# Fitting a minibinder to the active site of MsrA

A cysteine surrounded by aromatic side chains marks the binding site on this target, the peptide-methionine (S)-S-oxide reductase MsrA from Flavobacteriaceae. All structures and outcomes here come from computation, not measurement.

The target sequence: MAVSLPIATVGAGCFWCWDAFFKNVIGVKEVTSGYMGGTVPGRPTYREVSSGLTGHAEIVRIRFQPEIISYTSLLTLFLKAHNPTISYKTQHLGSYGSQYRSVIFYQNTAQQKAAILVLKQFEKTLEPAQTLYTELAPATIFYEAETAHQNYYETNKTAAYCTNIIVPKLRWLEKQQAKKLK

The starting binder, 67 residues long: MSEFKNRPLTEEEKKKIVRAAVKEYKEKKPPNLLKVMEKYFKLKGFKMTTEELENIYKDAVMEGLLD

Predicted structure:
């Protein structure tokens, strides 16, 4: 019987970005874009999630090799790669909807404990006036996003979103991983 | 010196501002739509974070405004 890889499930803003980002992380084997954390039963559509009314977050499900990259290292990288001090509840502009919230969905008690420690350590790096808004919640049903949302970067590399938003994030990741190899 | 508004955007305001920014982007082809969007939101009194602009940009793509 094949041994399944452990799963990490995270989101913060657009899952197109995280799909490309985590596919380029050494030790990550599979990334699938999806929805999780909502209160409305059944598989949602992208349009329904985009309303902000389902409670679902845009997330990626990451299968990783723990002997190459730990769950703790994945979460640390996730927190460094976005701004988790912004909350959709406190943004006066309404443009950072709940589907884009910073969130970690843990699969088990060991992941919950690890995530708490990572969040506490990350909080020490913040200015006193800043608040860490990353939600920590138990994983629920993972709903795969529509086919058009999977591998968006790989199939749309010349699109304005990819060149203006995704590529700079991948460049940042390249630099982070080069520092670790030295 | 104008103060930035401290209230949520309405959906109508967001769409209007984004359409204006996309129009300039298509006509003048500046290198970065996010900077054009930031400018237009600022002109209407909204100081946007990079994350907010990225999310709005994705929504514009999904709505077909860049086509």
């Amino acid at each position: 019987m094949a041994v399944s890889l452990p799963i990490a499930t995270v989101g913060a803003g657009c899952f197109w970005c995280w799909d490309a980002f985590f596919k380029n992380v050494i030790g990550v084997k599979e990334v699938t874009s999806g929805y999780m954390g909502g209160t409305v039963p059944g598989r949602p559509t992208y349009r329904e999630v985009s309303s902000g009314l389902t409670g679902h977050a845009e997330i990626v499900r990451i299968r990783f090799q723990p002997e190459i990259i730990s769950y703790t290292s994945l979460l640390t990288l996730f927190l460094k790669a976005h701004n988790p001090t912004i909350s959709y509840k406190t943004q006066h502009l309404g443009s950072y909807g709940s589907q884009y919230r910073s969130v970690i969905f843990y699969q088990n008690t060991a992941q919950q404990k690890a995530a708490i420690l990572v969040l506490k350590q990350f909080e020490k790096t913040l200015e006193p006036a800043q608040t860490l808004y990353t939600e920590l919640a138990p994983a629920t049903i993972f709903y795969e996003a529509e086919t058009a949302h999977q591998n968006y970067y790989e199939t749309n590399k010349t699109a304005a979103y990819c060149t203006n938003i995704i590529v700079p994030k991948l460049r940042w990741l390249e630099k982070q991983q080069a520092k670790k190899l030295k | 010196m104008s103060e930035f508004k401290n209230r949520p955007l309405t959906e109508e305001e967001k769409k209007k501002i984004v359409r204006a920014a996309v129009k300039e982007y298509k006509e003048k082809k500046p290198p970065n739509l996010l900077k054009v969007m930031e400018k237009y939101f600022k002109l209407k009194g909204f100081k946007m974070t990079t994350e907010e602009l990225e999310n709005i940009y994705k929504d514009a793509v999904m709505e077909g405004l860049l086509d």

The binder's third helix lies across that cysteine, target C14. Its loops meet the target around L93, and its second helix reaches target I165. Each step mutates the working design, the best one so far.

## The third helix and its approach

What follows from Y to D at position 57 with K to L at position 58? Binder Y57 lies against target A160, Y161 and I165, hydrogen bonding to N164 and the A160 backbone. Binder K58 reaches among target C14, W16, Y46 and Y161 and forms a salt bridge with target E58.

The predicted loss is large, and the starting design stays. The variant cannot be placed reliably, perhaps because it gives up both a ring and a charge pair.

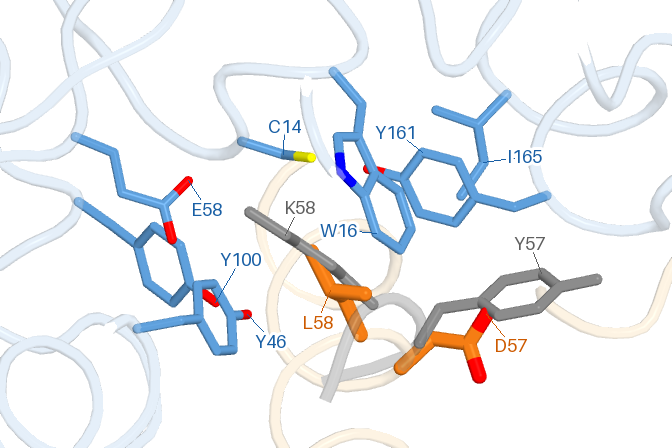
Y to D at position 57 and K to L at position 58, laid onto the earlier pose near target C14, W16, E58 and Y161, with old side chains gray, new ones orange and target residues blue. In every panel, a dashed line is a polar contact in that particular model; the text follows the consensus of the predictions, so the two can differ.

What about Y to F at position 57 alone, which removes the hydroxyl that bonds to target A160 and N164?

Predicted binding is much stronger, and this becomes the working design. The ring rests on target A160, Y161, N164 and I165. Binder Y25 now reaches target A160 and binder E52 bonds to target H92, though some packing on target I86 and Y161 is lost. This patch seems to suit a nonpolar ring, which has no hydroxyl to strip of water.

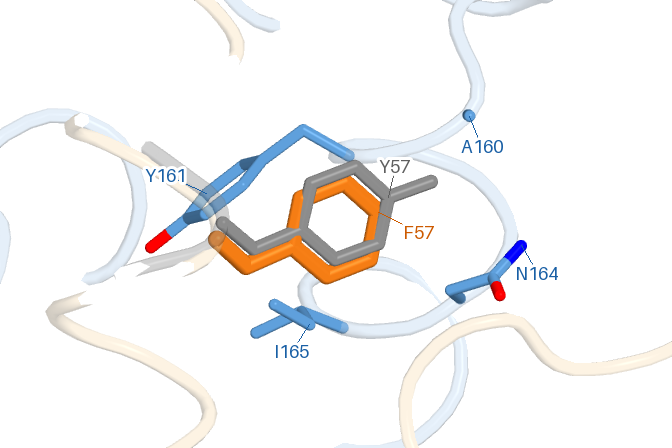
Y to F at position 57, beside target A160, Y161, N164 and I165.

How does E to D at position 54 fare with L to I at position 66? Binder E54 touches target I165 and pairs with target K169, while binder L66, in the tail, grazes target A160.

The calculation strongly disfavors the pair. Binder I66 remains peripheral, and D54 keeps its packing but loses the salt bridge, probably for lack of reach. Binder Y25 also leaves target A160.

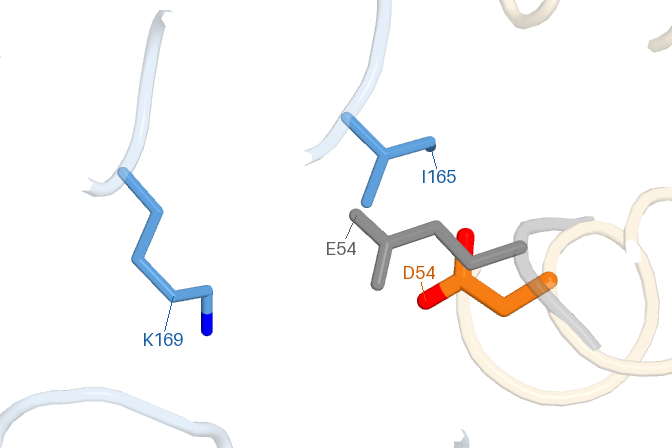
E to D at position 54, beside target I165 and K169.

What comes of A to E at position 20 with T to P at position 49? Binder A20, in the first helix, has no lasting target contact. Binder T49, in the loop before the third helix, hydrogen bonds to target Q91.

This is a predicted gain, and both mutations are kept. Binder E20 stays off the interface, P49 only brushes target I86, and contacts with target H92 and L93 drop away elsewhere. The contacts do not explain the gain, though proline may stiffen the loop.

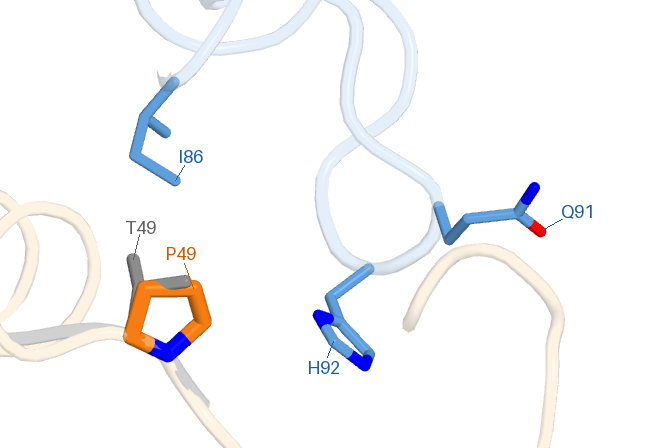
T to P at position 49, near target I86, Q91 and H92.

What does N to H at position 55 do, where the binder's asparagine leans on target Y100?

It is expected to reduce affinity and is dropped. Histidine keeps that contact and adds target G13, and other contacts form around target H92 and L93. The ring may nonetheless be too bulky here.

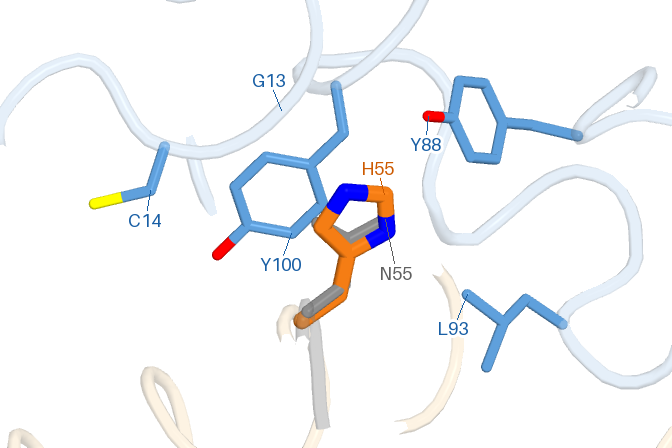
N to H at position 55, near target G13, C14 and Y100.

And E to Q at position 54, the residue that meets target I165 and K169?

Predicted binding is essentially unchanged, so glutamate stays. Glutamine holds target I165 without the salt bridge. Charge alone therefore seems unlikely to explain the earlier loss with aspartate, which may reflect its shortness or the accompanying mutation.

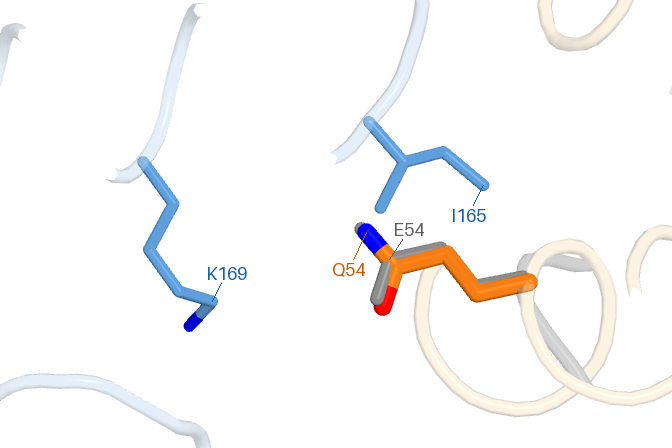
E to Q at position 54, beside target I165 and K169.

## The flanking contacts and the cysteine pocket

What happens with P to F at position 8 and N to L at position 32? Both lie in binder loops, with P8 skimming target Q91, H92 and L93, and N32 resting on target N164.

The pair is predicted to be tolerated, without benefit, and is not kept. Binder F8 settles against target Q91 through G94, and L32 retains target N164. Broader contact need not mean a better design.

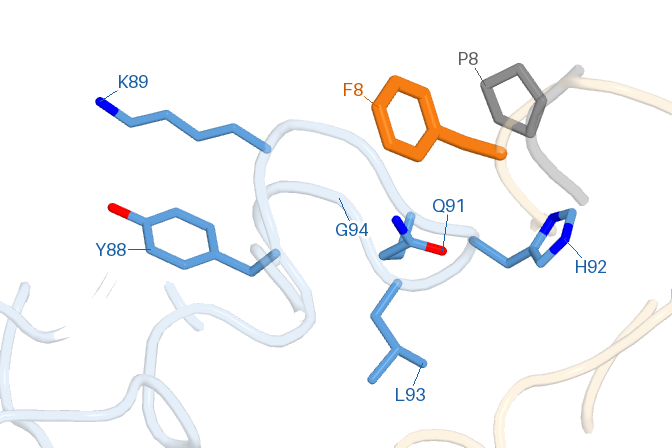
P to F at position 8, near target Q91, H92, L93 and G94.

How about L to F at position 9 with K to Q at position 58? Binder L9 shares a backbone hydrogen bond with target H92. Binder K58 fills the cysteine pocket, bonding to target Y46 and E58.

Predicted binding is weaker. Binder F9 loses the backbone bond, while Q58 stays in the pocket and hydrogen bonds to target E58 and Y100. Neutral bonds may be a poor substitute for the salt bridge.

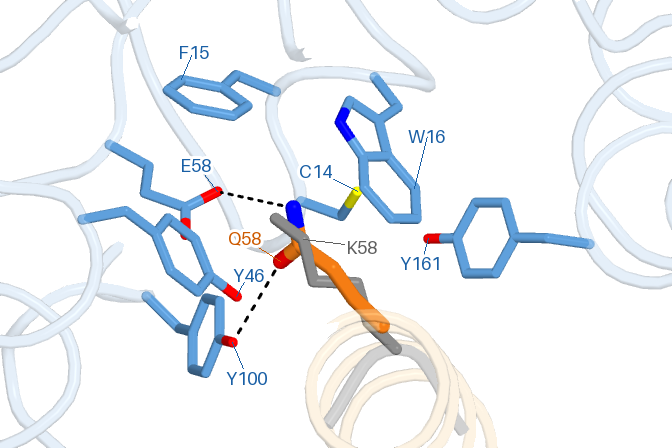
K to Q at position 58, among target C14, W16, Y46, E58 and Y100.

What is the effect of L to T at position 34 with F to W at position 46? Binder L34, in the second helix, touches target I165, and the loop residue F46 touches target H92.

The calculation sees little difference, and neither is adopted. Binder T34 merely grazes target N164 and I165, as W46 does target L93, suggesting that the old contacts contribute little.

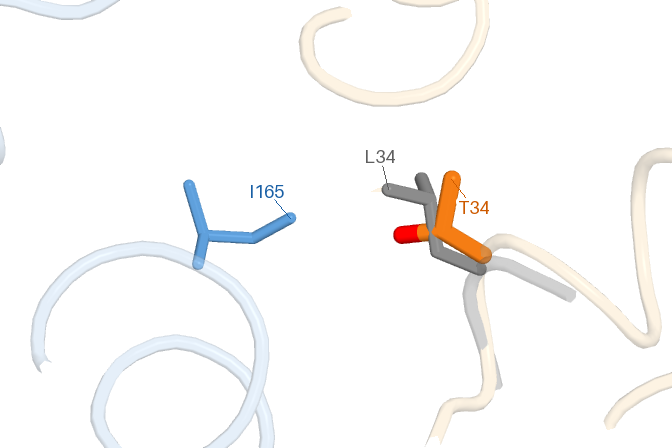
L to T at position 34, beside target I165.

Where do P to T at position 8 and K to S at position 58 lead? The proline skims the target loop around H92, and the lysine pairs with target E58.

They bring a predicted loss. Binder T8 stays marginal. Serine bonds to target Y100 but loses target Y46 and E58, probably because it is short and uncharged.

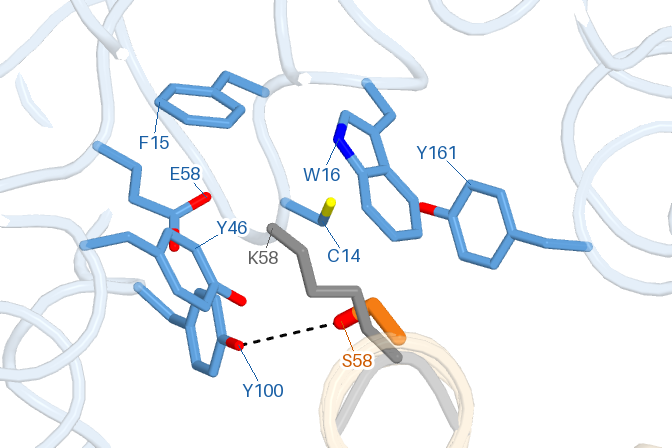
K to S at position 58, among target C14, Y46, E58 and Y100.

What of D to M at position 59, where the binder's third helix hydrogen bonds to target Y96 and Y100?

Expected affinity holds about level, and aspartate stays. Methionine only brushes target Y96, so those hydrogen bonds appear dispensable, or are offset by binder I56 meeting target L93.

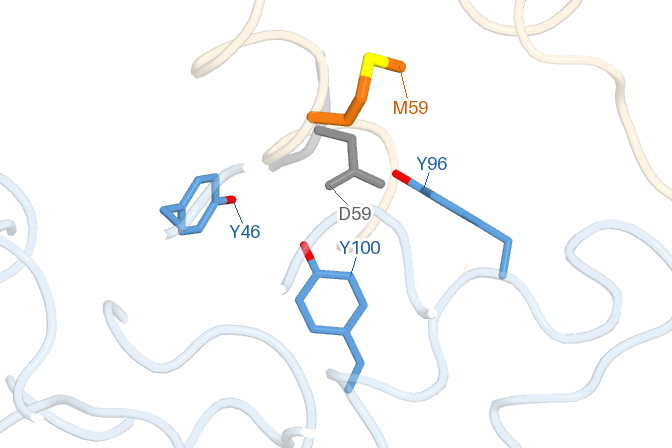
D to M at position 59, near target Y46, Y96 and Y100.

How does the binder respond to Y to Q at position 25 and N to Q at position 32? Its Y25, in the first helix, covers target A160, and its N32 meets target N164.

The step is predicted to be very damaging. Binder Q25 has no stable contact, and Q32 hardly reaches target N164. Since leucine appears tolerated at position 32, the missing ring is the likelier cause, though it is not isolated.

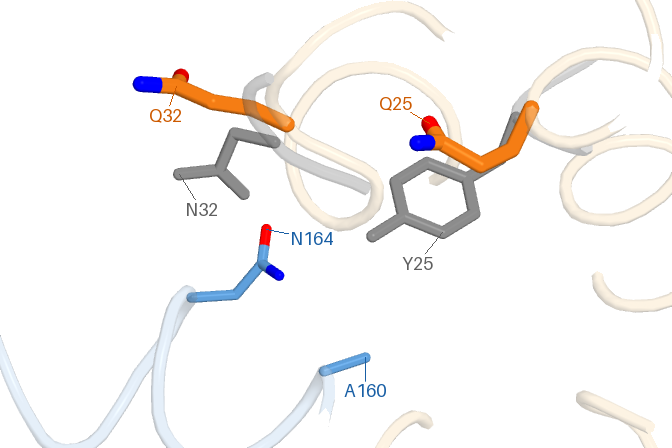
Y to Q at position 25 and N to Q at position 32, near target A160 and N164.

What results from P to M at position 8 with K to M at position 58? The proline lies lightly by target H92, and the lysine sits between target C14, E58 and the pocket's rings.

Predicted binding is far weaker, and no dependable placement emerges. Methionine approaches lysine's length but offers target E58 no polar partner, which may be the trouble.

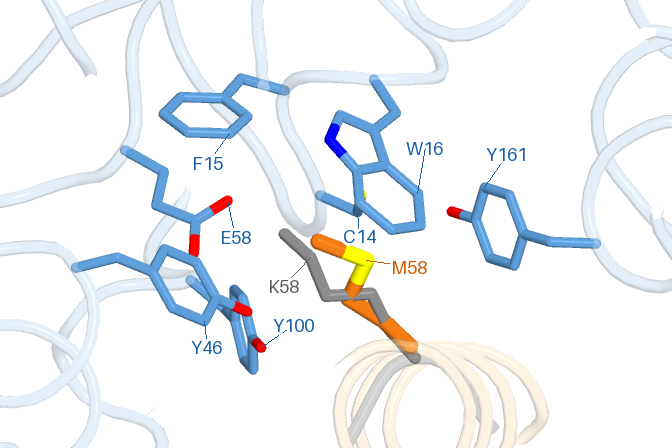
K to M at position 58, among target C14, W16, E58 and Y161.

And L to M at position 34 with K to S at position 58, replacing the partners of target I165 and E58?

This pair is disfavored by the calculation. Binder M34 keeps target I165, while S58 loses target W16, Y46 and E58. A similar loss with a different companion mutation points toward the missing lysine.

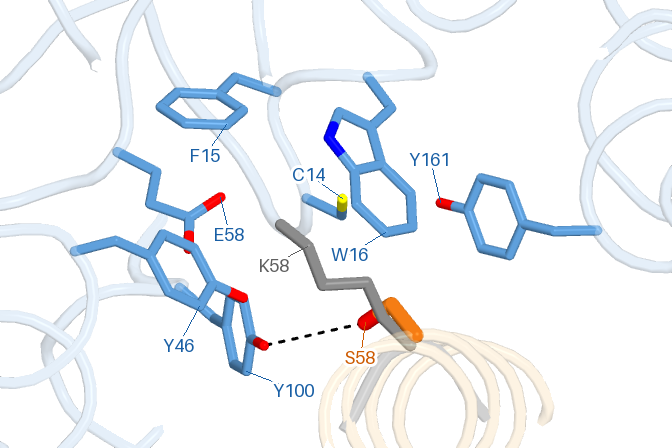
K to S at position 58, among target C14, W16, Y46 and E58.

## The rims around target A160 and L93

What do Y to W at position 25 and M to L at position 48 bring? Binder Y25 lies on target A160, and the loop residue M48 on target H92.

Together they are expected to enhance affinity, and both enter the working design. Tryptophan stays on target A160, while leucine moves to target L93. A broader ring or a better hydrophobic match could be responsible.

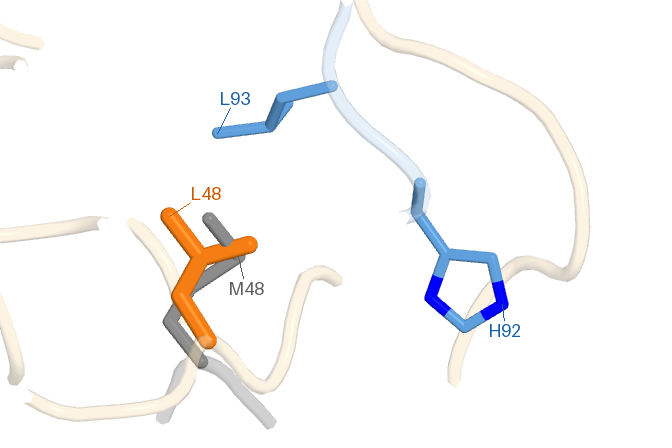
M to L at position 48, beside target H92 and L93.

What follows L to V at position 33 with L to A at position 48? Binder L33, in the second helix, bonds through its backbone to target N164, and binder L48 touches target L93.

The result is a predicted loss. Both contacts survive, but binder F57 leaves target N164, and binder L9 shifts its backbone bond from target H92 to L93. The smaller side chains may alter how the binder sits.

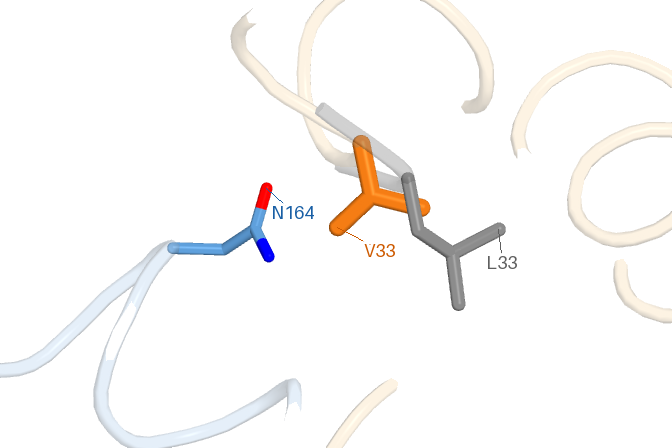
L to V at position 33, beside target N164.

How do L to G at position 48 and F to L at position 57 fare? The leucine meets target L93, and the phenylalanine spans target A160, Y161, N164 and I165.

Expected affinity falls sharply. Binder G48 loses target L93, and L57 keeps only target Y161 and I165. Reduced packing and a looser loop could both contribute.

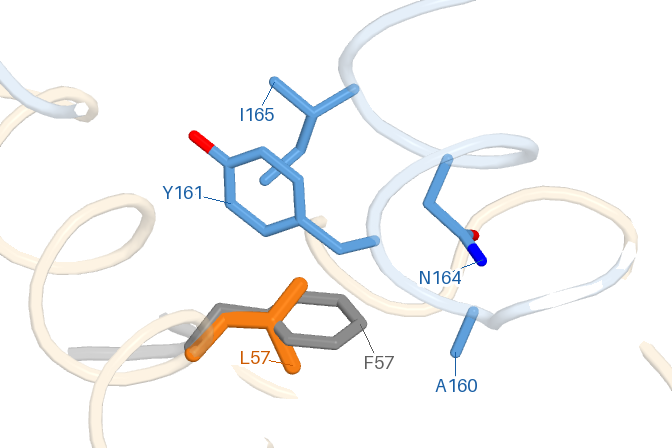
F to L at position 57, beside target A160, Y161, N164 and I165.

What does N to H at position 55 do in this working design, where asparagine touches target Y96 and Y100?

It is again predicted to be damaging. Histidine contacts target G13, L93 and Y100 but not Y96. The repeated result suggests that the smaller amide fits better.

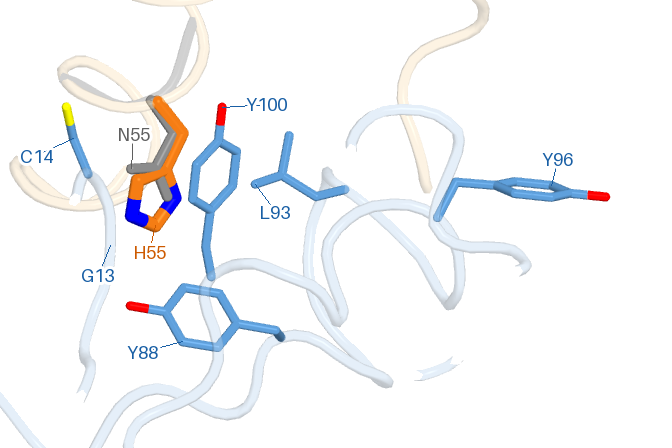
N to H at position 55, near target G13, L93, Y96 and Y100.

## The whole interface

The best design carries A to E at position 20, Y to W at position 25, M to L at position 48, T to P at position 49 and Y to F at position 57. Its predicted binding is much stronger than the starting design's, and its interface is modelled with confidence.

Its sequence: MSEFKNRPLTEEEKKKIVREAVKEWKEKKPPNLLKVMEKYFKLKGFKLPTEELENIFKDAVMEGLLD

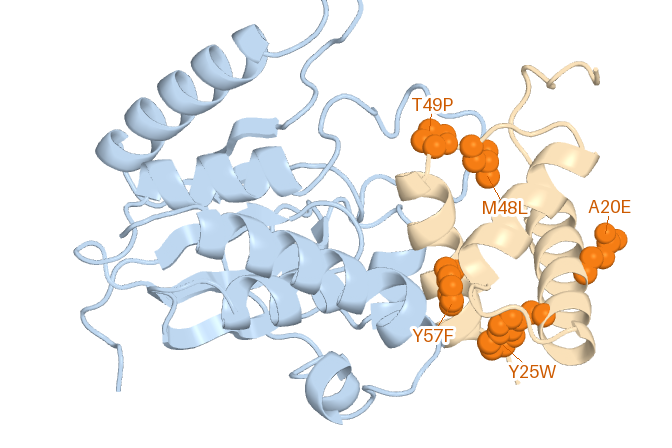
The final complex, with the target pale blue, the binder pale orange and the side chains that differ from the start as orange spheres.

What does this target want from a binder? The predictions favor a third helix with phenylalanine at position 57, against target A160, Y161, N164 and I165, and lysine at position 58, reaching through the cysteine pocket to target E58. The phenylalanine is the only gain traced to a single mutation. Every replacement of the lysine comes with a predicted loss, though always alongside another mutation.

Around this core, the predictions favor an aromatic ring at binder position 25, glutamate or glutamine at 54 and asparagine at 55. Leucine at 48 and proline at 49 belong to favored pairs, while positions 34 and 59 appear more forgiving. The calculation argues against histidine at 55 and, on the evidence of paired mutations, against an uncharged residue at 58, aspartate at 54, a very small residue at 48, or losing the ring at 25 or 57.